A phenylalanine in a loop of the target, next to a methionine, lay against two helices of a 92-residue minibinder. The target was a TfoX N-terminal domain-containing protein from an unclassified Marinomonas.

Target sequence: MKYETALVERIRSLLDSDFEMQEKEMFGGYCFLLNRHMCIGVIGNSLLTRIGPDHYSKSLAQNYVKQFDYAGRPMADVVCVEAELIETNEELESWLEKGLSFVKSLPEKGAPSEKVA

Starting binder sequence: SLELSEKEIREKAKGLSEEKVDEEVKKRLMEVLKGKEVSNEQLDEIFLKMAEYSDAFERIKRKFRNGEMNSEKKVEAYRAIEDFAKEVRKIV

This is the structural model for those sequences.
């Protein structure tokens, strides 16, 4: 899979630089990571956002919102929205903020590694 | 799911190309996760592992694009895919 660089740039311009987001090309997509958690992604011209369990079912009830499937299974609490169906920057910002809010609530990754045996 | 033997890795490596790297990674991940219940905590660990391997997979794609792959380098590339699958198997 590939991703639209124009959508990546649009998302980057809307993200506040107050957070140290990592950006990586991952498995045919583009990913924004916050505190090492997958947070926001782009595949094709579709926005992926990890909105968490509190918003997930309500968001999926909207016709233009889909679950994100990868490797033969839905990815937990990740929704997929085609960017052309997001009518305004305000709506796009709302999707991004849901992902940021959920991921900020998660424990930091990177607990000390156990010795490699 | 079953670990791939060296013979299987060498056979699968013959078909590897820039365009197929992501597809093969996804296929191996699908095979590892088949029939398993995966918790949100395990999914986070899988995402971390995907991020750890992403730079290596992007380098492999660049080598294909640049014409820098011979048969042994293709085998090394497929070993990296299988190493990722082994790491995910430890999580689930």
């Amino acid at each position: 899979m590939k991703y639209e660089t124009a959508l990546v740039e649009r998302i980057r311009s809307l993200l506040d630089s107050d957070f140290e987001m990592q950006e990586k090309e991952m498995f045919g997509g583009y990913c924004f990571l916050l505190n090492r958690h997958m947070c926001i992604g782009v595949i094709g011209n579709s926005l992926l956002t990890r909105i968490g369990p509190d918003h997930y079912s309500k968001s999926l009830a909207q016709n233009y919102v889909k679950q994100f499937d990868y490797a033969g299974r839905p990815m937990a609490d990740v929704v997929c929205v085609e960017a052309e169906l997001i009518e305004t920057n305000e709506e796009l910002e709302s999707w991004l903020e849901k992902g940021l809010s959920f991921v900020k609530s998660l424990p930091e990754k990177g607990a000390p590694s156990e010795k490699v045996a | 799911s079953l670990e791939l033997s060296e013979k299987e890795i060498r056979e699968k490596a013959k078909g590897l190309s820039e365009e197929k790297v992501d597809e093969e990674v996804k296929k191996r991940l699908m095979e590892v996760l088949k029939g398993k219940e995966v918790s949100n905590e395990q999914l986070d660990e899988i995402f971390l592992k995907m991020a750890e391997y992403s730079d290596a997979f992007e380098r492999i794609k660049r080598k294909f694009r640049n014409g820098e792959m011979n048969s042994e380098k293709k085998v090394e590339a497929y070993r990296a895919i299988e190493d990722f699958a082994k790491e995910v198997r430890k999580i689930v």

All structures and outcomes reported here were computed, not measured. Each design carried substitutions in the binder and was compared with the reference, the best design up to that point.

## Design 1

According to the structural model, p.Lys26His, p.Glu52Arg, p.Glu58Arg and p.Phe84Glu together greatly decreased binding. Binder Lys26 had rested on target Tyr70 and Ala71, and Glu58 on target Glu25; the other two had no stable contacts. The variant could not be placed reliably, and no single substitution could be blamed.

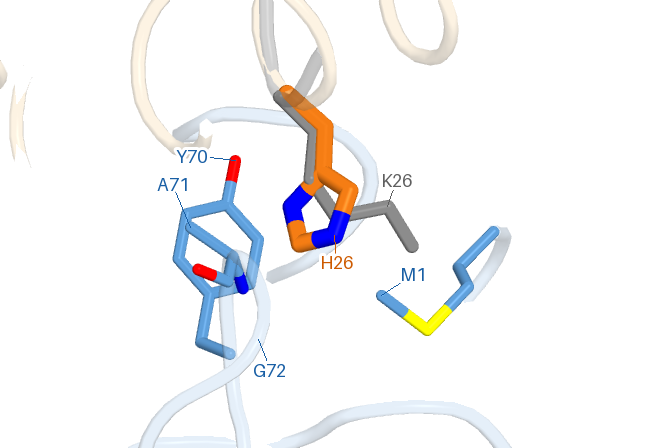
p.Lys26His overlaid on the earlier pose near target Tyr70 and Ala71, with the old side chain gray, the new one orange and target residues blue. Each close-up shows one of several predicted models, with close polar atoms joined by dashes; the description keeps to bonds found in a majority of the models.

## Design 2

What p.Leu33Met produced was essentially unaltered predicted binding. Like leucine, methionine lay against target Arg73 and kept a backbone hydrogen bond to it, consistent with an exchange of similar nonpolar side chains.

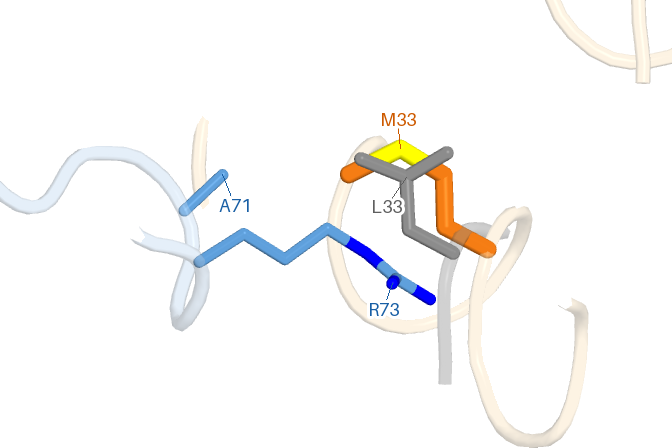
p.Leu33Met with target Ala71 and Arg73.

## Design 3

The computed outcome of p.Leu33Gln, p.Asp44Leu, p.Phe47Leu and p.Ala51Asp was a large loss of binding. The original residues had contacted target Arg73, Arg50, Met38 and Met75, and Met26, respectively. No dependable pose emerged, so the individual effects remained unresolved.

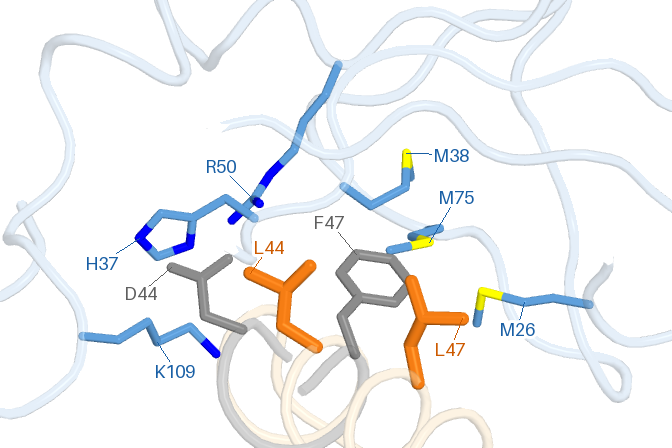
p.Phe47Leu and p.Asp44Leu with target Met26, Met38, Arg50 and Met75.

## Design 4

In the model, p.Leu33Ile decreased binding. Both the packing and the backbone hydrogen bond with target Arg73 persisted, so contacts did not explain the loss. A β-branched side chain may have fitted this part of helix 2 less well.

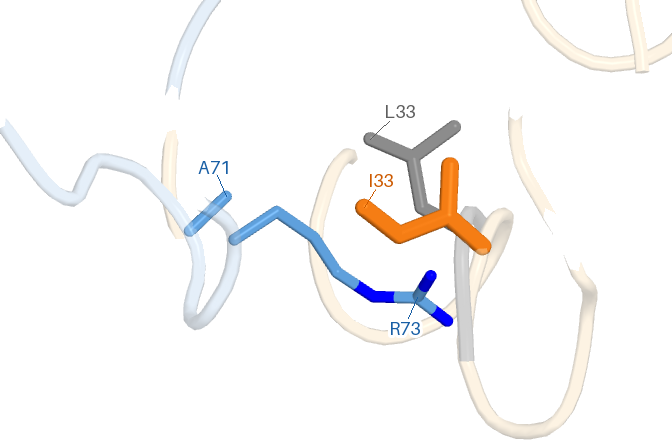
p.Leu33Ile with target Ala71 and Arg73.

## Design 5

What p.Glu58Gln yielded was about the same predicted binding. Glutamine replaced a like-charge pairing with target Glu25 by a hydrogen bond, and binder Glu52 gained a salt bridge to target Arg36. Despite this apparently favorable chemistry, the starting design remained the reference.

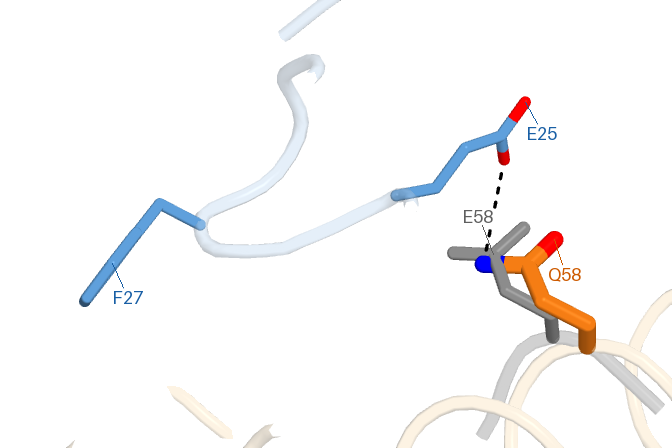
p.Glu58Gln with target Glu25 and Phe27.

## Design 6

The predicted outcome of p.Asp44Trp was an improvement in binding. Aspartate, in helix 3, had formed a salt bridge with target Arg50, whereas tryptophan packed against target Met38, Arg50, Met75 and Val78. Binder Phe47 left target Met75 and gained target Met26, Cys31 and Leu33. Covering this largely nonpolar patch probably outweighed the lost ion pair. This design became the reference.

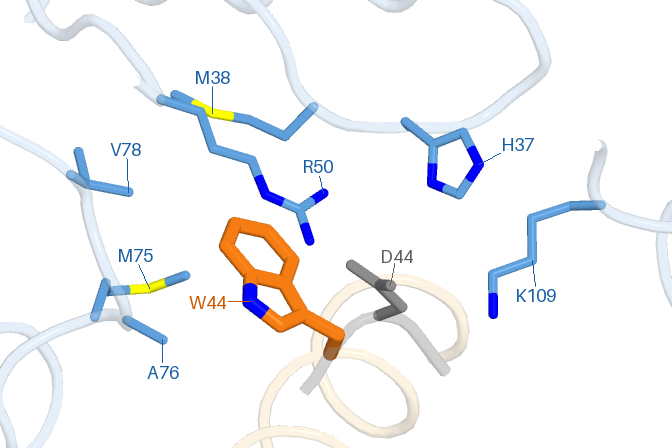
p.Asp44Trp with target Met38, Arg50, Met75 and Val78.

## Design 7

According to the model, p.Asn40Lys weakened binding. Lysine preserved the contact with target Ala76 and added a salt bridge to target Asp77, leaving the loss unexplained. Exposed ion pairs often contribute little, because water competes for both charges.

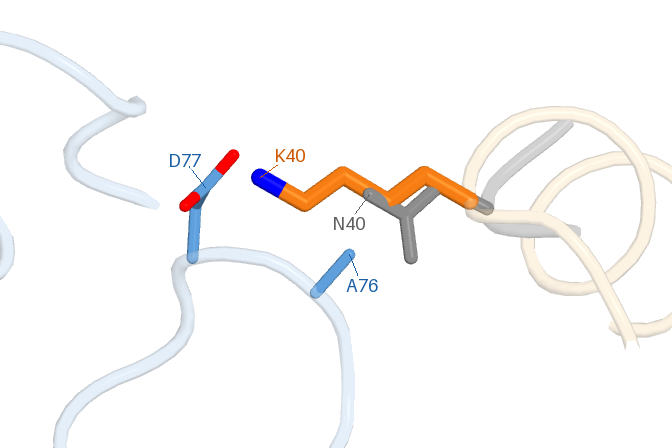
p.Asn40Lys with target Ala76 and Asp77.

## Design 8

What p.Phe47Leu produced was much weaker predicted binding. Phenylalanine had nestled among target Met26, Cys31, Leu33 and Met38; leucine met target Phe27 and Met75 instead. Binder Ala51 and Glu52 also lost contact with target Lys24 and Ser113, respectively. The smaller side chain apparently could not fill the hydrophobic pocket.

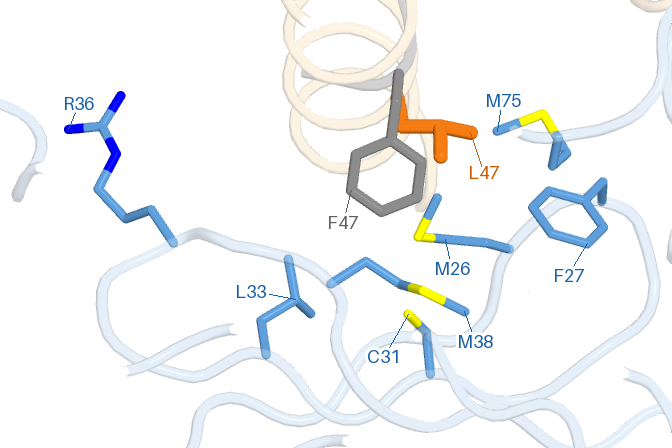
p.Phe47Leu with target Met26, Phe27, Cys31, Leu33, Met38 and Met75.

## Design 9

The modelled outcome of p.Met50Trp was a large loss of binding. Methionine had lain against target Phe27 and Tyr70. With tryptophan the binding mode was uncertain, possibly because these surroundings did not accommodate the rigid ring.

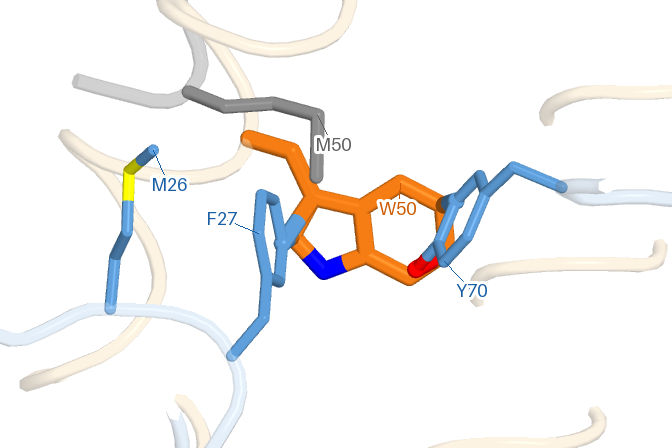
p.Met50Trp with target Met26, Phe27 and Tyr70.

## Design 10

According to the structural model, p.Leu48Asp increased binding. Leucine had merely leaned on target Lys109, whereas aspartate formed a salt bridge with it, although binder Ala51 lost contact with target Lys24. A carboxylate probably suited this basic spot better than a hydrocarbon. This design, which retained Trp44, became the reference.

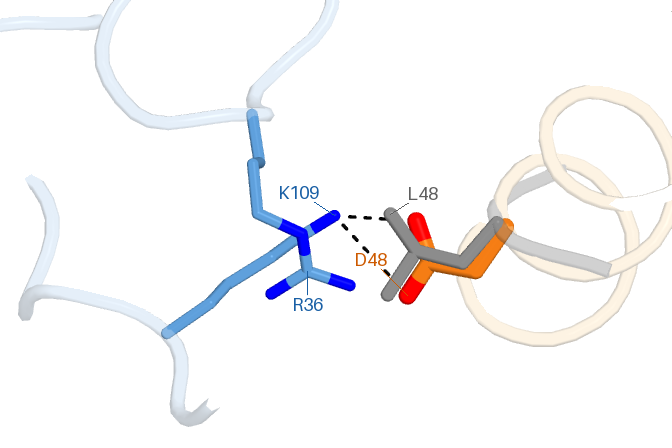
p.Leu48Asp with target Arg36 and Lys109.

## Design 11

What p.Met50Trp produced in the new reference was much weaker predicted binding. Methionine had touched only target Phe27, while tryptophan also reached target Met26 and Tyr70. Binder Ser54 gained contact with target Lys24, and binder Lys61 paired with target Glu25. However, binder Lys26 and Leu29 both lost target Ala71, suggesting that the ring disturbed the seating of helix 2.

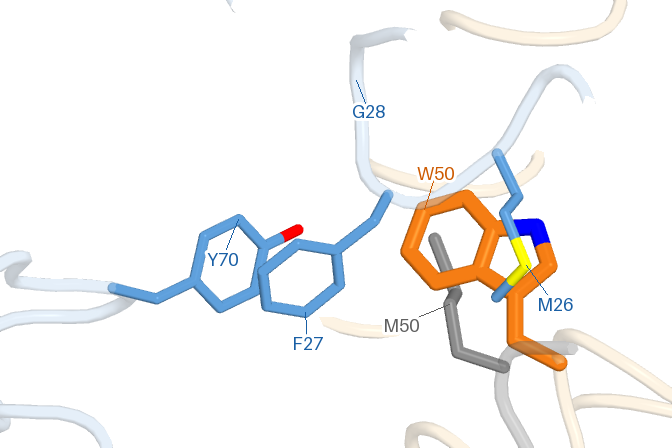
p.Met50Trp with target Met26, Phe27, Gly28 and Tyr70.

## Design 12

The computed outcome of p.Arg59Gln was no appreciable change in binding. Arginine had only grazed target Ala117, and glutamine made no lasting contact, so little appeared to be at stake in this pose.

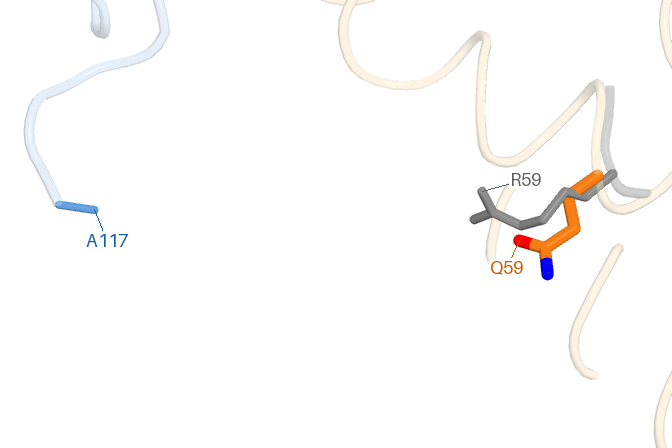
p.Arg59Gln with target Ala117.

## Design 13

In the model, p.Glu19Ala, p.Leu33Trp, p.Glu52Asp and p.Ala56Thr together left binding about the same. Binder position 19 stayed out of contact, while Trp33 kept the interactions with target Arg73 and added target Ala71. Binder Asp52 only brushed target Arg36, Ser113 and Lys115, where glutamate had packed against Ser113. Binder Thr56 hydrogen-bonded to the backbone of target Val116, but binder Phe47 lost target Cys31. Gains and losses may have cancelled, and none was carried forward.

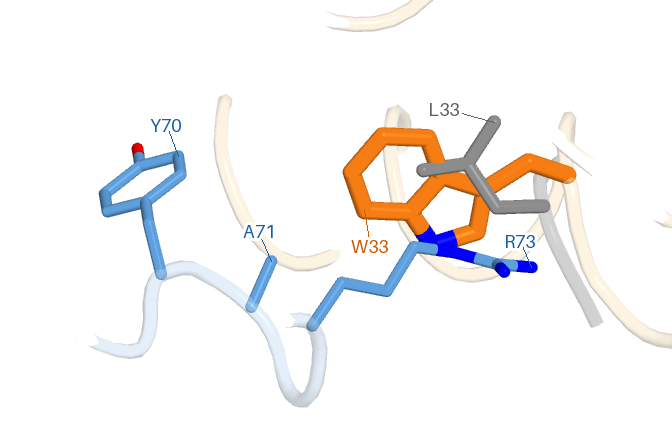
p.Leu33Trp with target Tyr70, Ala71 and Arg73.

## Design 14

What p.Gly35Ile gave was weaker predicted binding. Neither residue at this loop position had a stable target contact, but binder Val38 lost target Arg73 and binder Phe47 lost target Leu33. The effect was presumably indirect, perhaps through a change in loop shape.

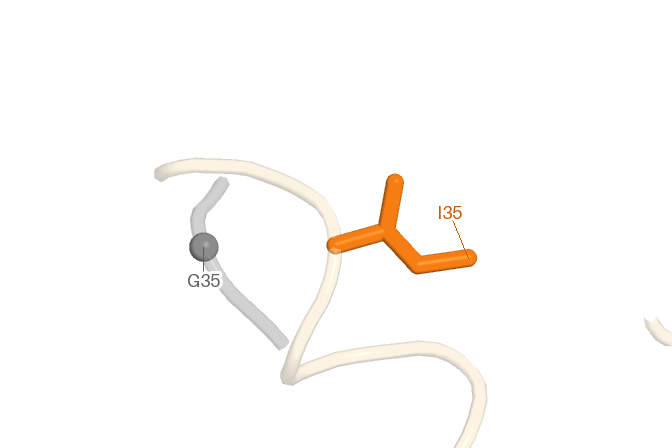
p.Gly35Ile, with no target residue near enough to show.

## Design 15

The predicted outcome of p.Lys26Asn, p.Leu29Ile, p.Met50Trp and p.Ala51Trp was an improvement in binding, and this design became the reference. The pose shifted. Binder Lys26 and Leu29 had both rested on target Tyr70 and Ala71; Asn26 now hydrogen-bonded to Tyr70 and touched target Gly28, while Ile29 kept only Tyr70. Binder Trp50 extended beyond target Phe27 to Met26 and Tyr70. Where alanine had touched only target Met26, binder Trp51 also reached target Arg36, Pro112 and Lys115 and hydrogen-bonded to target Gln22.

Since p.Met50Trp alone had twice been strongly unfavorable, the shorter residue at 26 or the shifted pose may have made room for it. No single substitution could be credited.

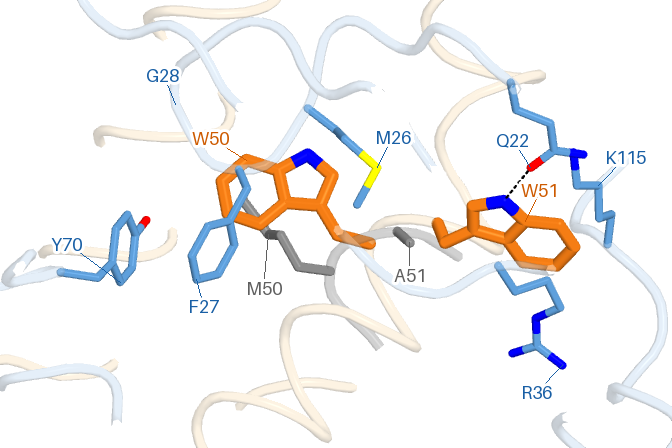
p.Ala51Trp and p.Met50Trp with target Gln22, Met26, Phe27, Arg36, Tyr70 and Lys115.

## Design 16

According to the model, p.Gly35Trp left binding essentially unaffected and was not retained. Glycine had grazed target Arg73, whereas tryptophan had no stable contact. Binder Phe47 regained target Cys31, and binder Leu43 lost target Arg73. Bulk alone therefore seemed an unlikely explanation for the result with isoleucine, although the references differed.

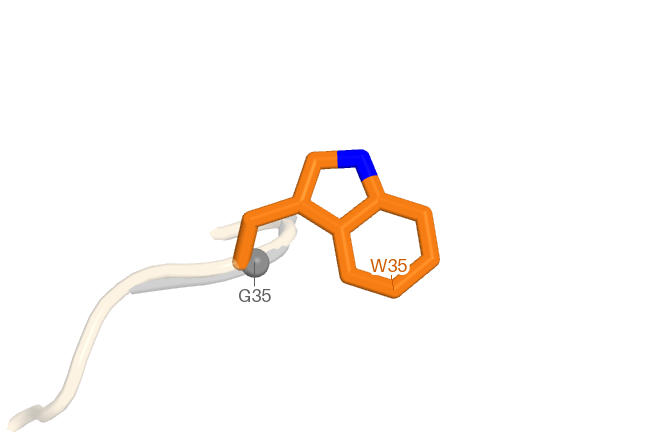
p.Gly35Trp, with no target residue within drawing range.

## Design 17

What p.Trp51Asp, p.Glu52Phe, p.Glu58Asn and p.Arg59Val produced together was weaker predicted binding. Binder Asp51 kept target Met26 and formed salt bridges with target Lys24 and Arg36, but gave up target Gln22, Pro112 and Lys115. The other three new residues made no stable contacts. This removed a like-charge pairing with target Glu25, but also hydrogen bonds to the backbone of target Val116 and Ala117. Binder Asp55 lost its salt bridge to target Lys115 as well. Release of the target's C-terminal segment plausibly outweighed the new ion pairs.

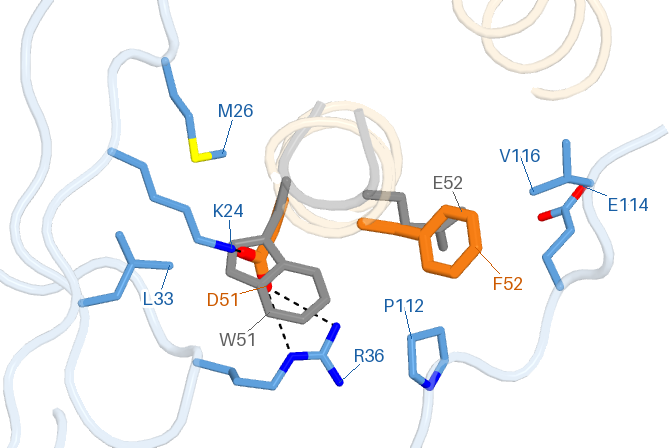
p.Trp51Asp and p.Glu52Phe with target Lys24, Met26, Arg36, Pro112 and Val116.

## Final design and site preferences

Design 15 was the best overall, with a confidently modelled interface and predicted binding far better than at the start. It carried p.Lys26Asn, p.Leu29Ile, p.Asp44Trp, p.Leu48Asp, p.Met50Trp and p.Ala51Trp.

Final binder sequence: SLELSEKEIREKAKGLSEEKVDEEVNKRIMEVLKGKEVSNEQLWEIFDKWWEYSDAFERIKRKFRNGEMNSEKKVEAYRAIEDFAKEVRKIV

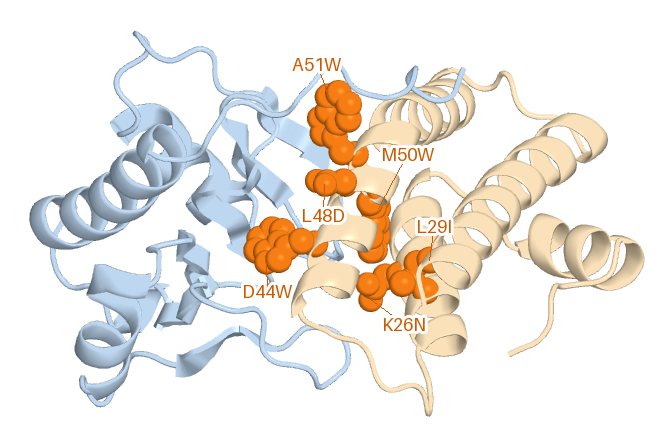
The final complex, with the target pale blue, the binder pale orange and side chains that differ from the start as orange spheres.

The predictions favored an aromatic face on binder helix 3: Trp44 over target Met38, Arg50, Met75 and Val78, and Phe47 against target Met26, Phe27, Leu33 and Met38. Beside these, they favored an acidic residue at binder position 48, facing target Lys109. Binder Trp50 and Trp51 extended the face toward target Tyr70 and the C-terminal segment, but were supported only as a set with Asn26 and Ile29. Near target Arg73, binder position 33 accepted leucine or methionine.

The predictions argued against shrinking binder Phe47 to leucine, introducing Trp50 alone, placing isoleucine at 33 or 35, placing lysine at 40, or stripping contacts from the target's C-terminal segment. Added polar contacts did not reliably help, and the favored designs combined broad nonpolar packing with a well-placed charge.